Shaping a minibinder against a HicB-like antitoxin domain

A phenylalanine juts from a helix of the target, close to a beta strand and several acidic side chains. This site belongs to a HicB-like antitoxin domain-containing protein from Alphaproteobacteria.

Target sequence: MRTYFALVRKEPGSDYGVDFTDFPGCITAGTTFEEACLMASEALQFHIEGMVEDGALIPAQTSLDVIMSDPRNTDAIAIQVSVSIHFQQVTR

Starting minibinder, 93 residues: SDKLVIIMTIIDENGEEEIEEIEIPLEEGESPTTEEAVEIGKKIAKEKGIEVLLKTASTIPLPDGKPPIHYLEFKAKLGDEDIIVRFKMVVVN

The predicted pose of the binder on its target:
Amino acid sequence: MRTYFALVRKEPGSDYGVDFTDFPGCITAGTTFEEACLMASEALQFHIEGMVEDGALIPAQTSLDVIMSDPRNTDAIAIQVSVSIHFQQVTR
Amino acid sequence: SDKLVIIMTIIDENGEEEIEEIEIPLEEGESPTTEEAVEIGKKIAKEKGIEVLLKTASTIPLPDGKPPIHYLEFKAKLGDEDIIVRFKMVVVN
Repeated sequence: MRTYFALVRKEPGSDYGVDFTDFPGCITAGTTFEEACLMASEALQFHIEGMVEDGALIPAQTSLDVIMSDPRNTDAIAIQVSVSIHFQQVTR
Repeated sequence: SDKLVIIMTIIDENGEEEIEEIEIPLEEGESPTTEEAVEIGKKIAKEKGIEVLLKTASTIPLPDGKPPIHYLEFKAKLGDEDIIVRFKMVVVN
């Protein structure tokens, strides 16, 4: 079990957007804040499963202090997301 | 020449799938960003009368400088039916 931070943002004229500092290219959204949190968990799990399947390395978590030091993130709400990472290679 | 090959899967409310392959020409060395891939998927959905409600994108990097693979999943509607639309987008030389 690993944890990563998701950044939840309210976009103008749009839903709550979600992105991940540690996973560029993993994005999702929700119509409410609560839905965005649920989608963050599902999207990260989906993204990590794809990375594992393709043999990509899974990065370490970037600390909240480092993430929030970026001025582009000052209006985002950070939430912690847990994922299961199973490297199940069954050799027969 | 370079092109973007798109596998579009429409999953109806009963879980039955329809698959379509779409090709979009690219300039040499061109590779969509995640955001551009989402906009491409939205345009294709709109052309098919699909109303997109929620978007998830997963861009997977590939080794050796190969262009990444973009996976998209839209929660959407076609008429009154709730559907899921998935895209796999691959740059092909």

The binder's third strand pairs with the target's backbone from Gly25 to Thr28, while side chains from its third and fourth strands meet the helix carrying that phenylalanine, Phe46. Every structure here is a model, and every verdict on binding is computed rather than measured. Each variant makes one substitution in the current lead, initially the starting design.

1. Q: What does Ser58Gln do in the binder's third strand? A: It scores far below the start. Serine rests against target Phe46 and His47 and hydrogen-bonds to the histidine. With glutamine the binder cannot be placed reliably, perhaps because the longer side chain lacks room.

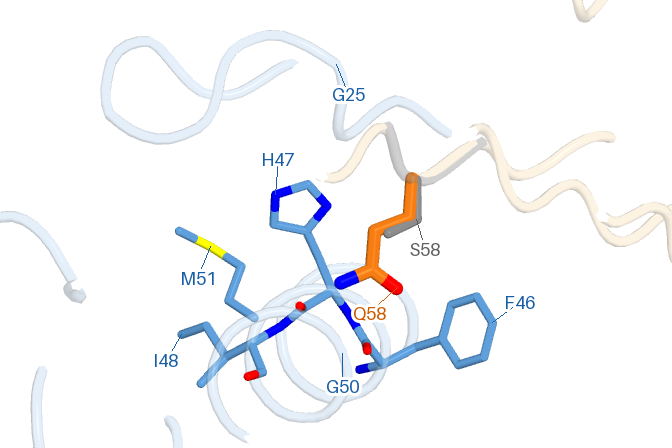
Ser58Gln laid onto the earlier design's pose near target Phe46 and His47, with the old side chain gray, the new one orange and target residues blue. Here and below, any dashes link polar atoms that lie close in one sampled model; only those that persist from model to model count as bonds in the text.

2. Q: How does Val38Tyr fare in the binder's first helix? A: It ranks lower. Valine has no steady contact with the target, and the tyrosine variant's position is uncertain, so the contacts do not explain the loss.

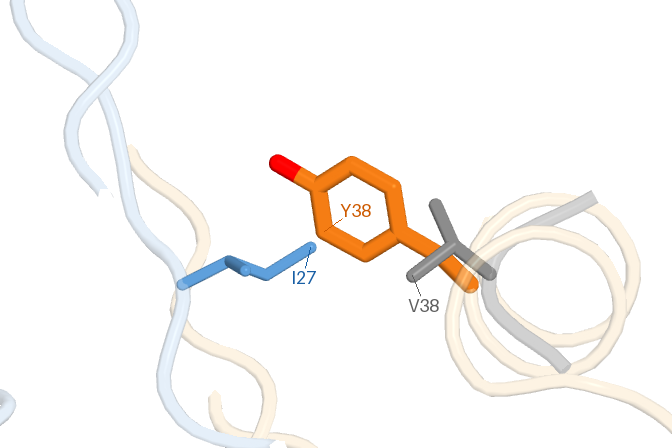
Val38Tyr, shown with target Ile27.

3. Q: What about Thr34Phe, in the same helix? A: Predicted binding is greatly reduced. Threonine lies against target Ile27, whereas the variant yields no trustworthy arrangement of the complex. The ring may fit poorly there.

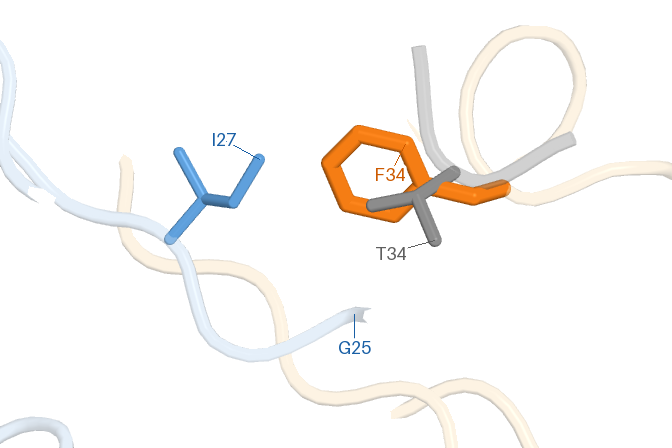
Thr34Phe, shown with target Gly25 and Ile27.

4. Q: What happens with Thr56Val, in the third strand? A: It is predicted to weaken binding. Threonine touches target Thr28 and Ala43 and hydrogen-bonds to the former. Valine lacks the hydroxyl, which may matter in this background, but its model is too uncertain to tell.

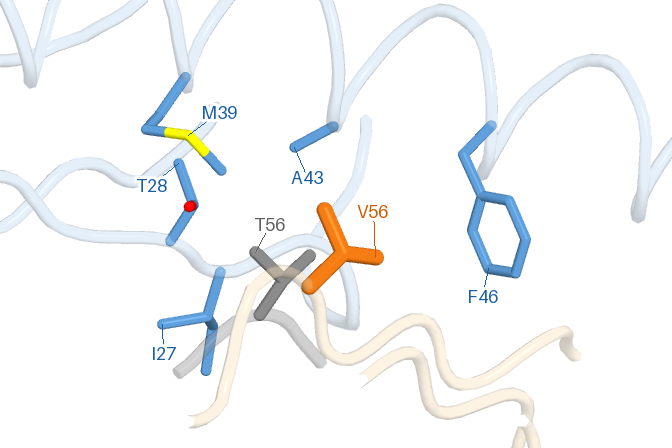
Thr56Val, shown with target Thr28, Ala43 and Phe46.

5. Q: How does Thr34Val compare? A: It ranks far lower. Threonine's contact with target Ile27 again gives way to an unreliable placement. Valine is about the same size, so the two results at this position suggest a role for the hydroxyl, possibly within the binder itself.

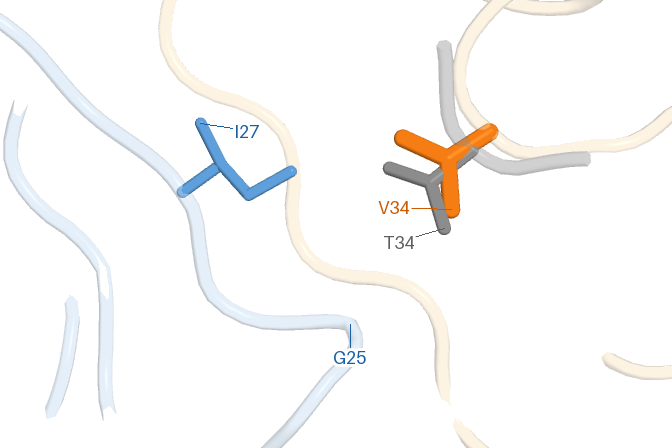
Thr34Val, shown with target Gly25 and Ile27.

6. Q: What does Lys55Met do in the third strand? A: Predicted binding is improved, and this becomes the current lead. Methionine keeps lysine's backbone hydrogen bond to target Thr28 and adds packing against Ile27 and Thr28. A flexible, uncharged chain plausibly suits that surface.

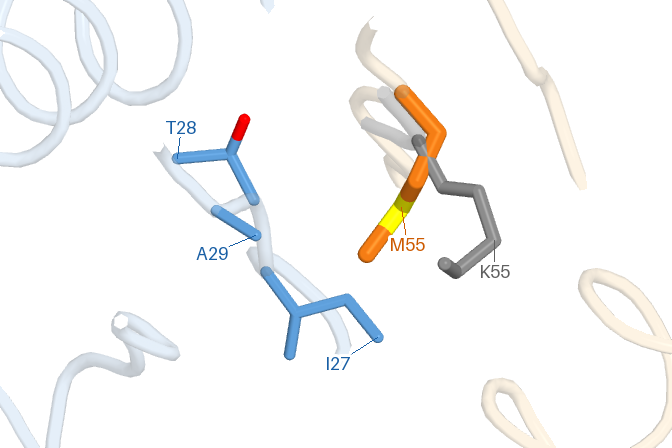
Lys55Met beside target Ile27, Thr28 and Ala29.

7. Q: And Met55Asn? A: It scores below the current lead. Asparagine only grazes target Ile27, Thr28 and Ala29, probably being too short and polar to pack as methionine does. New contacts from binder Leu54 to target Ala29 and binder Leu62 to target Asp54 do not compensate.

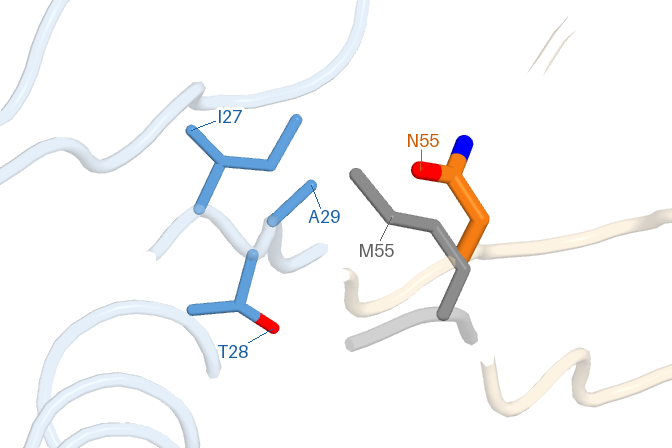
Met55Asn beside target Ile27, Thr28 and Ala29.

8. Q: Where does Met55Ile land? A: It is expected to be a weaker binder. The backbone bond to target Thr28 survives, but methionine's packing goes. Binder Thr34 and Thr59 also stop packing against target Ile27 and Gly25, respectively. Shape seems to matter as well as hydrophobicity.

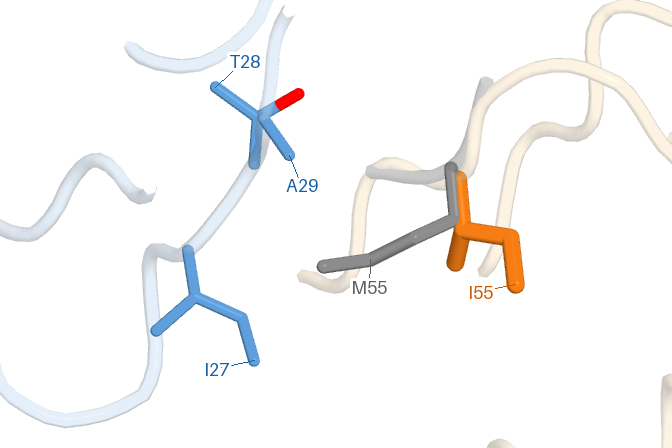
Met55Ile beside target Ile27, Thr28 and Ala29.

9. Q: What follows from Ala57Trp, further along the strand? A: It scores far below the current lead. Both residues touch target Ile27 and bond to its backbone. However, binder Thr34 and Met55 lose their packing on the target strand, while new contacts form on the target helix. The bulky ring may shift the binder.

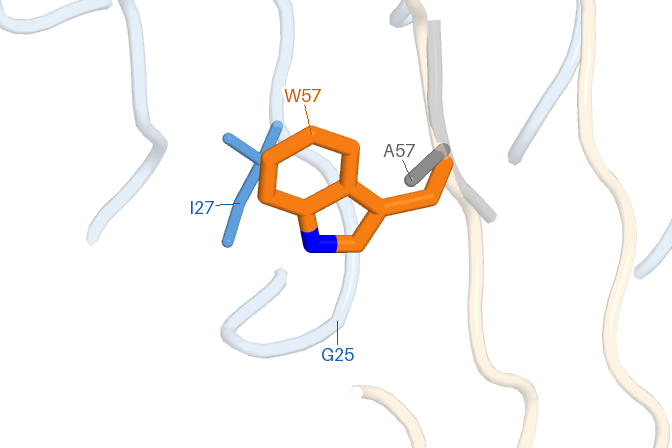
Ala57Trp beside target Gly25 and Ile27.

10. Q: What does Glu73Leu do in the fourth strand? A: It is predicted to strengthen binding and is carried forward. Glutamate has no steady partner, but leucine reaches target Phe46, and binder Ile60 gains contact with target Met51. A nonpolar side chain is probably a better neighbor for the aromatic ring.

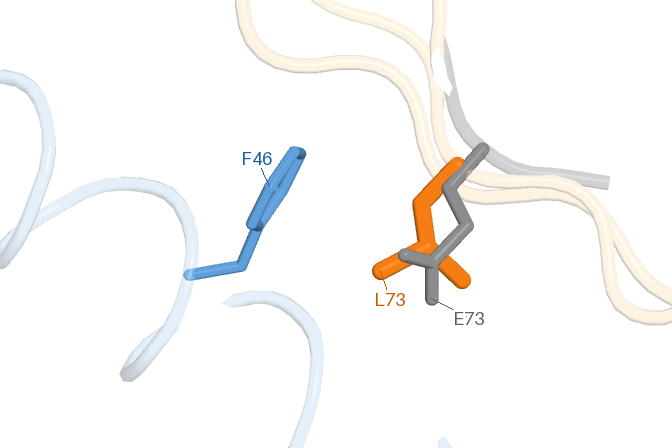
Glu73Leu beside target Phe46.

11. Q: How does Leu54Val fare in the third strand? A: It ranks lower. Leucine spans target Glu35 and Met39, while the shorter valine touches only Met39, suggesting that reach matters here.

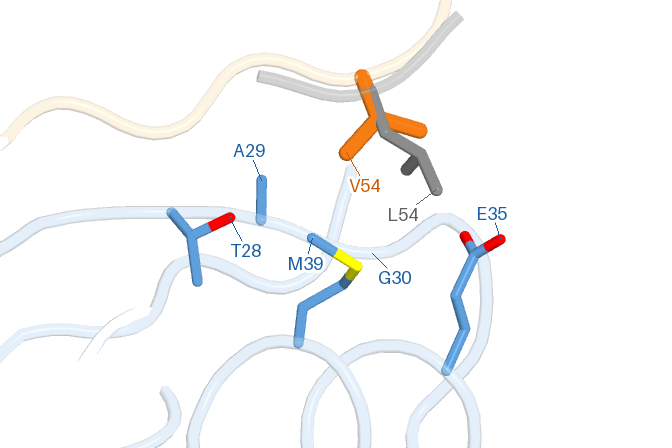
Leu54Val, shown with target Glu35 and Met39.

12. Q: What about Lys75Tyr, in the fourth strand? A: Predicted binding is sharply reduced. Lysine forms a salt bridge with target Glu42. Tyrosine lies against Met39 and Glu42 and hydrogen-bonds to the latter, but apparently cannot replace the charge pairing.

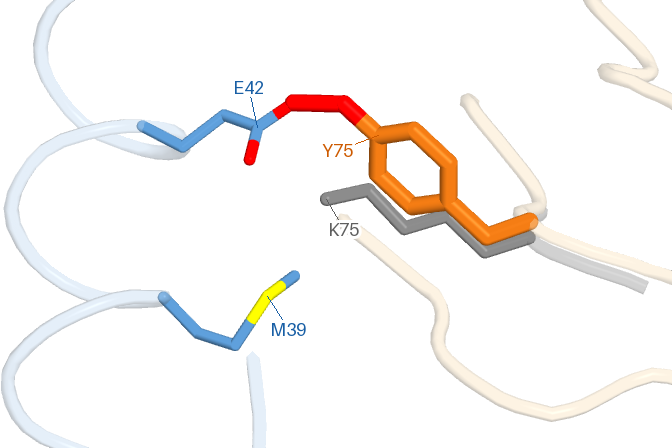
Lys75Tyr beside target Met39 and Glu42.

13. Q: How does Leu54Arg compare? A: Predicted binding is essentially unchanged, and leucine stays. Arginine still reaches target Glu35 and Met39 and adds a salt bridge to Glu35. Binder Tyr71 gains contact with target Asp54, while binder Met55 loses target Ile27, so gains and losses may cancel.

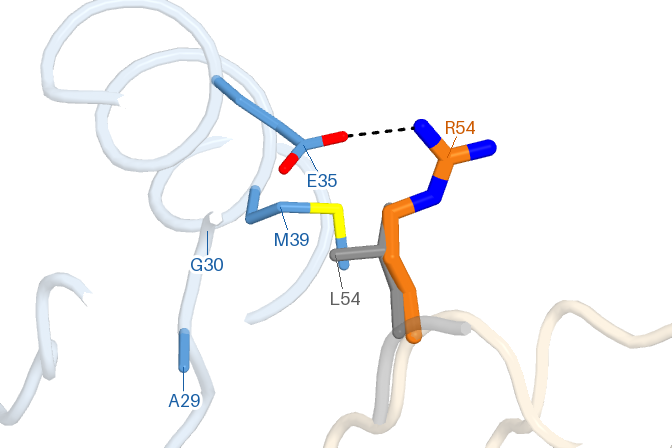
Leu54Arg beside target Glu35 and Met39.

14. Q: What happens with Thr56Ile? A: It scores above the current lead and replaces it. Isoleucine gives up threonine's hydrogen bond and packing with target Thr28, keeps Ala43 and Phe46, and adds Met39 and Glu42. Broader coverage of the helix seems to outweigh the lost bond in this background.

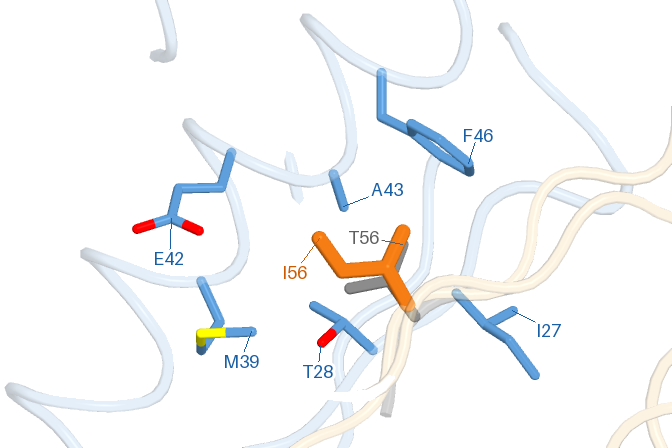
Thr56Ile, shown with target Thr28, Met39, Glu42, Ala43 and Phe46.

15. Q: What does Tyr71Arg do in the fourth strand? A: It ranks higher and is kept. Arginine retains tyrosine's contact with target Phe46, reaches Gly50, and forms salt bridges with Glu53 and Asp54. Binder Lys88 also pairs with target Glu53. Matching this acidic patch probably more than repays the packing that binder Thr34 and Met55 lose on the target strand.

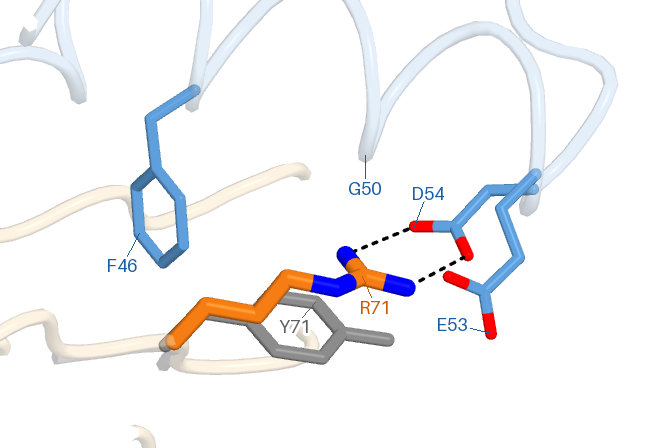
Tyr71Arg beside target Phe46, Gly50, Glu53 and Asp54.

16. Q: And Ile56Arg, in the third strand? A: It is expected to be a much weaker binder. Arginine forms a salt bridge with target Glu42 but loses Met39, and binder Lys75 loses its hold on both. Despite added contacts on the target strand, the new charge may do harm by competing with that lysine.

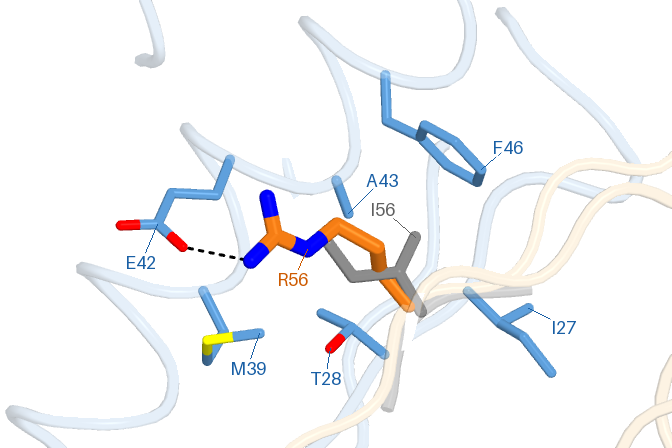
Ile56Arg, shown with target Met39, Glu42, Ala43 and Phe46.

17. Q: Where does Ile56Val land? A: It scores about level with the current lead, so isoleucine stays. Valine keeps target Ala43 and Phe46 but misses Met39 and Glu42, so those extra contacts appear dispensable here. Since valine ranks below threonine in the starting design, its effect seems to depend on the surrounding substitutions.

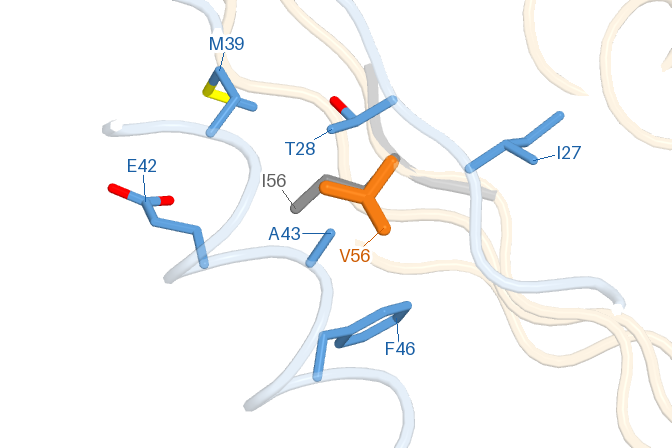
Ile56Val, shown with target Met39, Glu42, Ala43 and Phe46.

18. Q: What follows from Ile69Thr, in the fourth strand? A: Predicted binding is about the same, and the substitution is not kept. Either side chain merely brushes target Asp54, as might be expected at the rim of an interface.

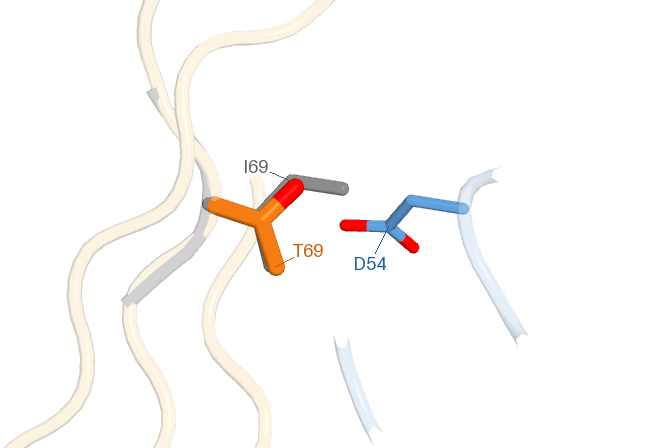
Ile69Thr near target Asp54.

The best design overall is variant 15, which combines Lys55Met, Thr56Ile, Tyr71Arg and Glu73Leu. It ranks far higher than the start, and its interface is modelled with confidence.

Final sequence: SDKLVIIMTIIDENGEEEIEEIEIPLEEGESPTTEEAVEIGKKIAKEKGIEVLLMIASTIPLPDGKPPIHRLLFKAKLGDEDIIVRFKMVVVN

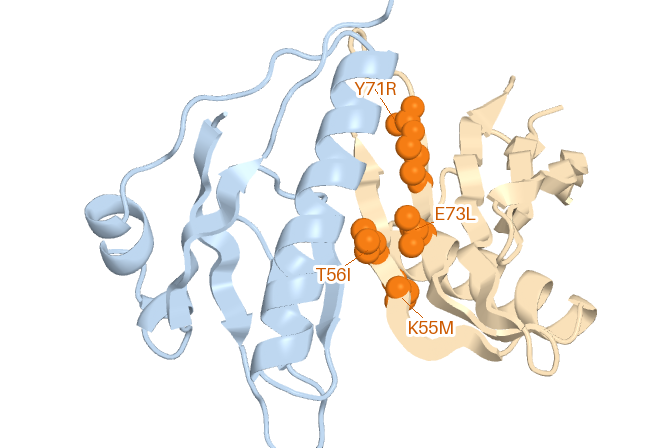
The final complex, with the target pale blue, the binder pale orange and side chains that differ from the start as orange spheres.

The predictions favor a binder that pairs with the target's strand and covers the neighboring helix. Binder Met55, Ala57 and Thr59 make backbone hydrogen bonds to target Thr28, Ile27 and Gly25, respectively. Methionine is the preferred residue of those tried at 55, although its packing is absent from the final model. Small residues are favored at 57 and 58, where serine bonds to target His47.

On the helix, the models favor nonpolar packing flanked by positive charge. Binder Leu73 and either isoleucine or valine at 56 meet target Phe46, as does binder Arg86. Binder Ile60 covers target His47, Gly50 and Met51, and position 54 calls for the reach of leucine or arginine. Binder Arg71 and Lys88 meet the target's Glu53 and Asp54 patch, and binder Lys75 pairs with target Glu42.

The predictions argue against bulk at binder positions 57 and 58, arginine at 56, and tyrosine at 38 or 75. They also favor keeping binder Thr34 over phenylalanine or valine, at least in the starting design.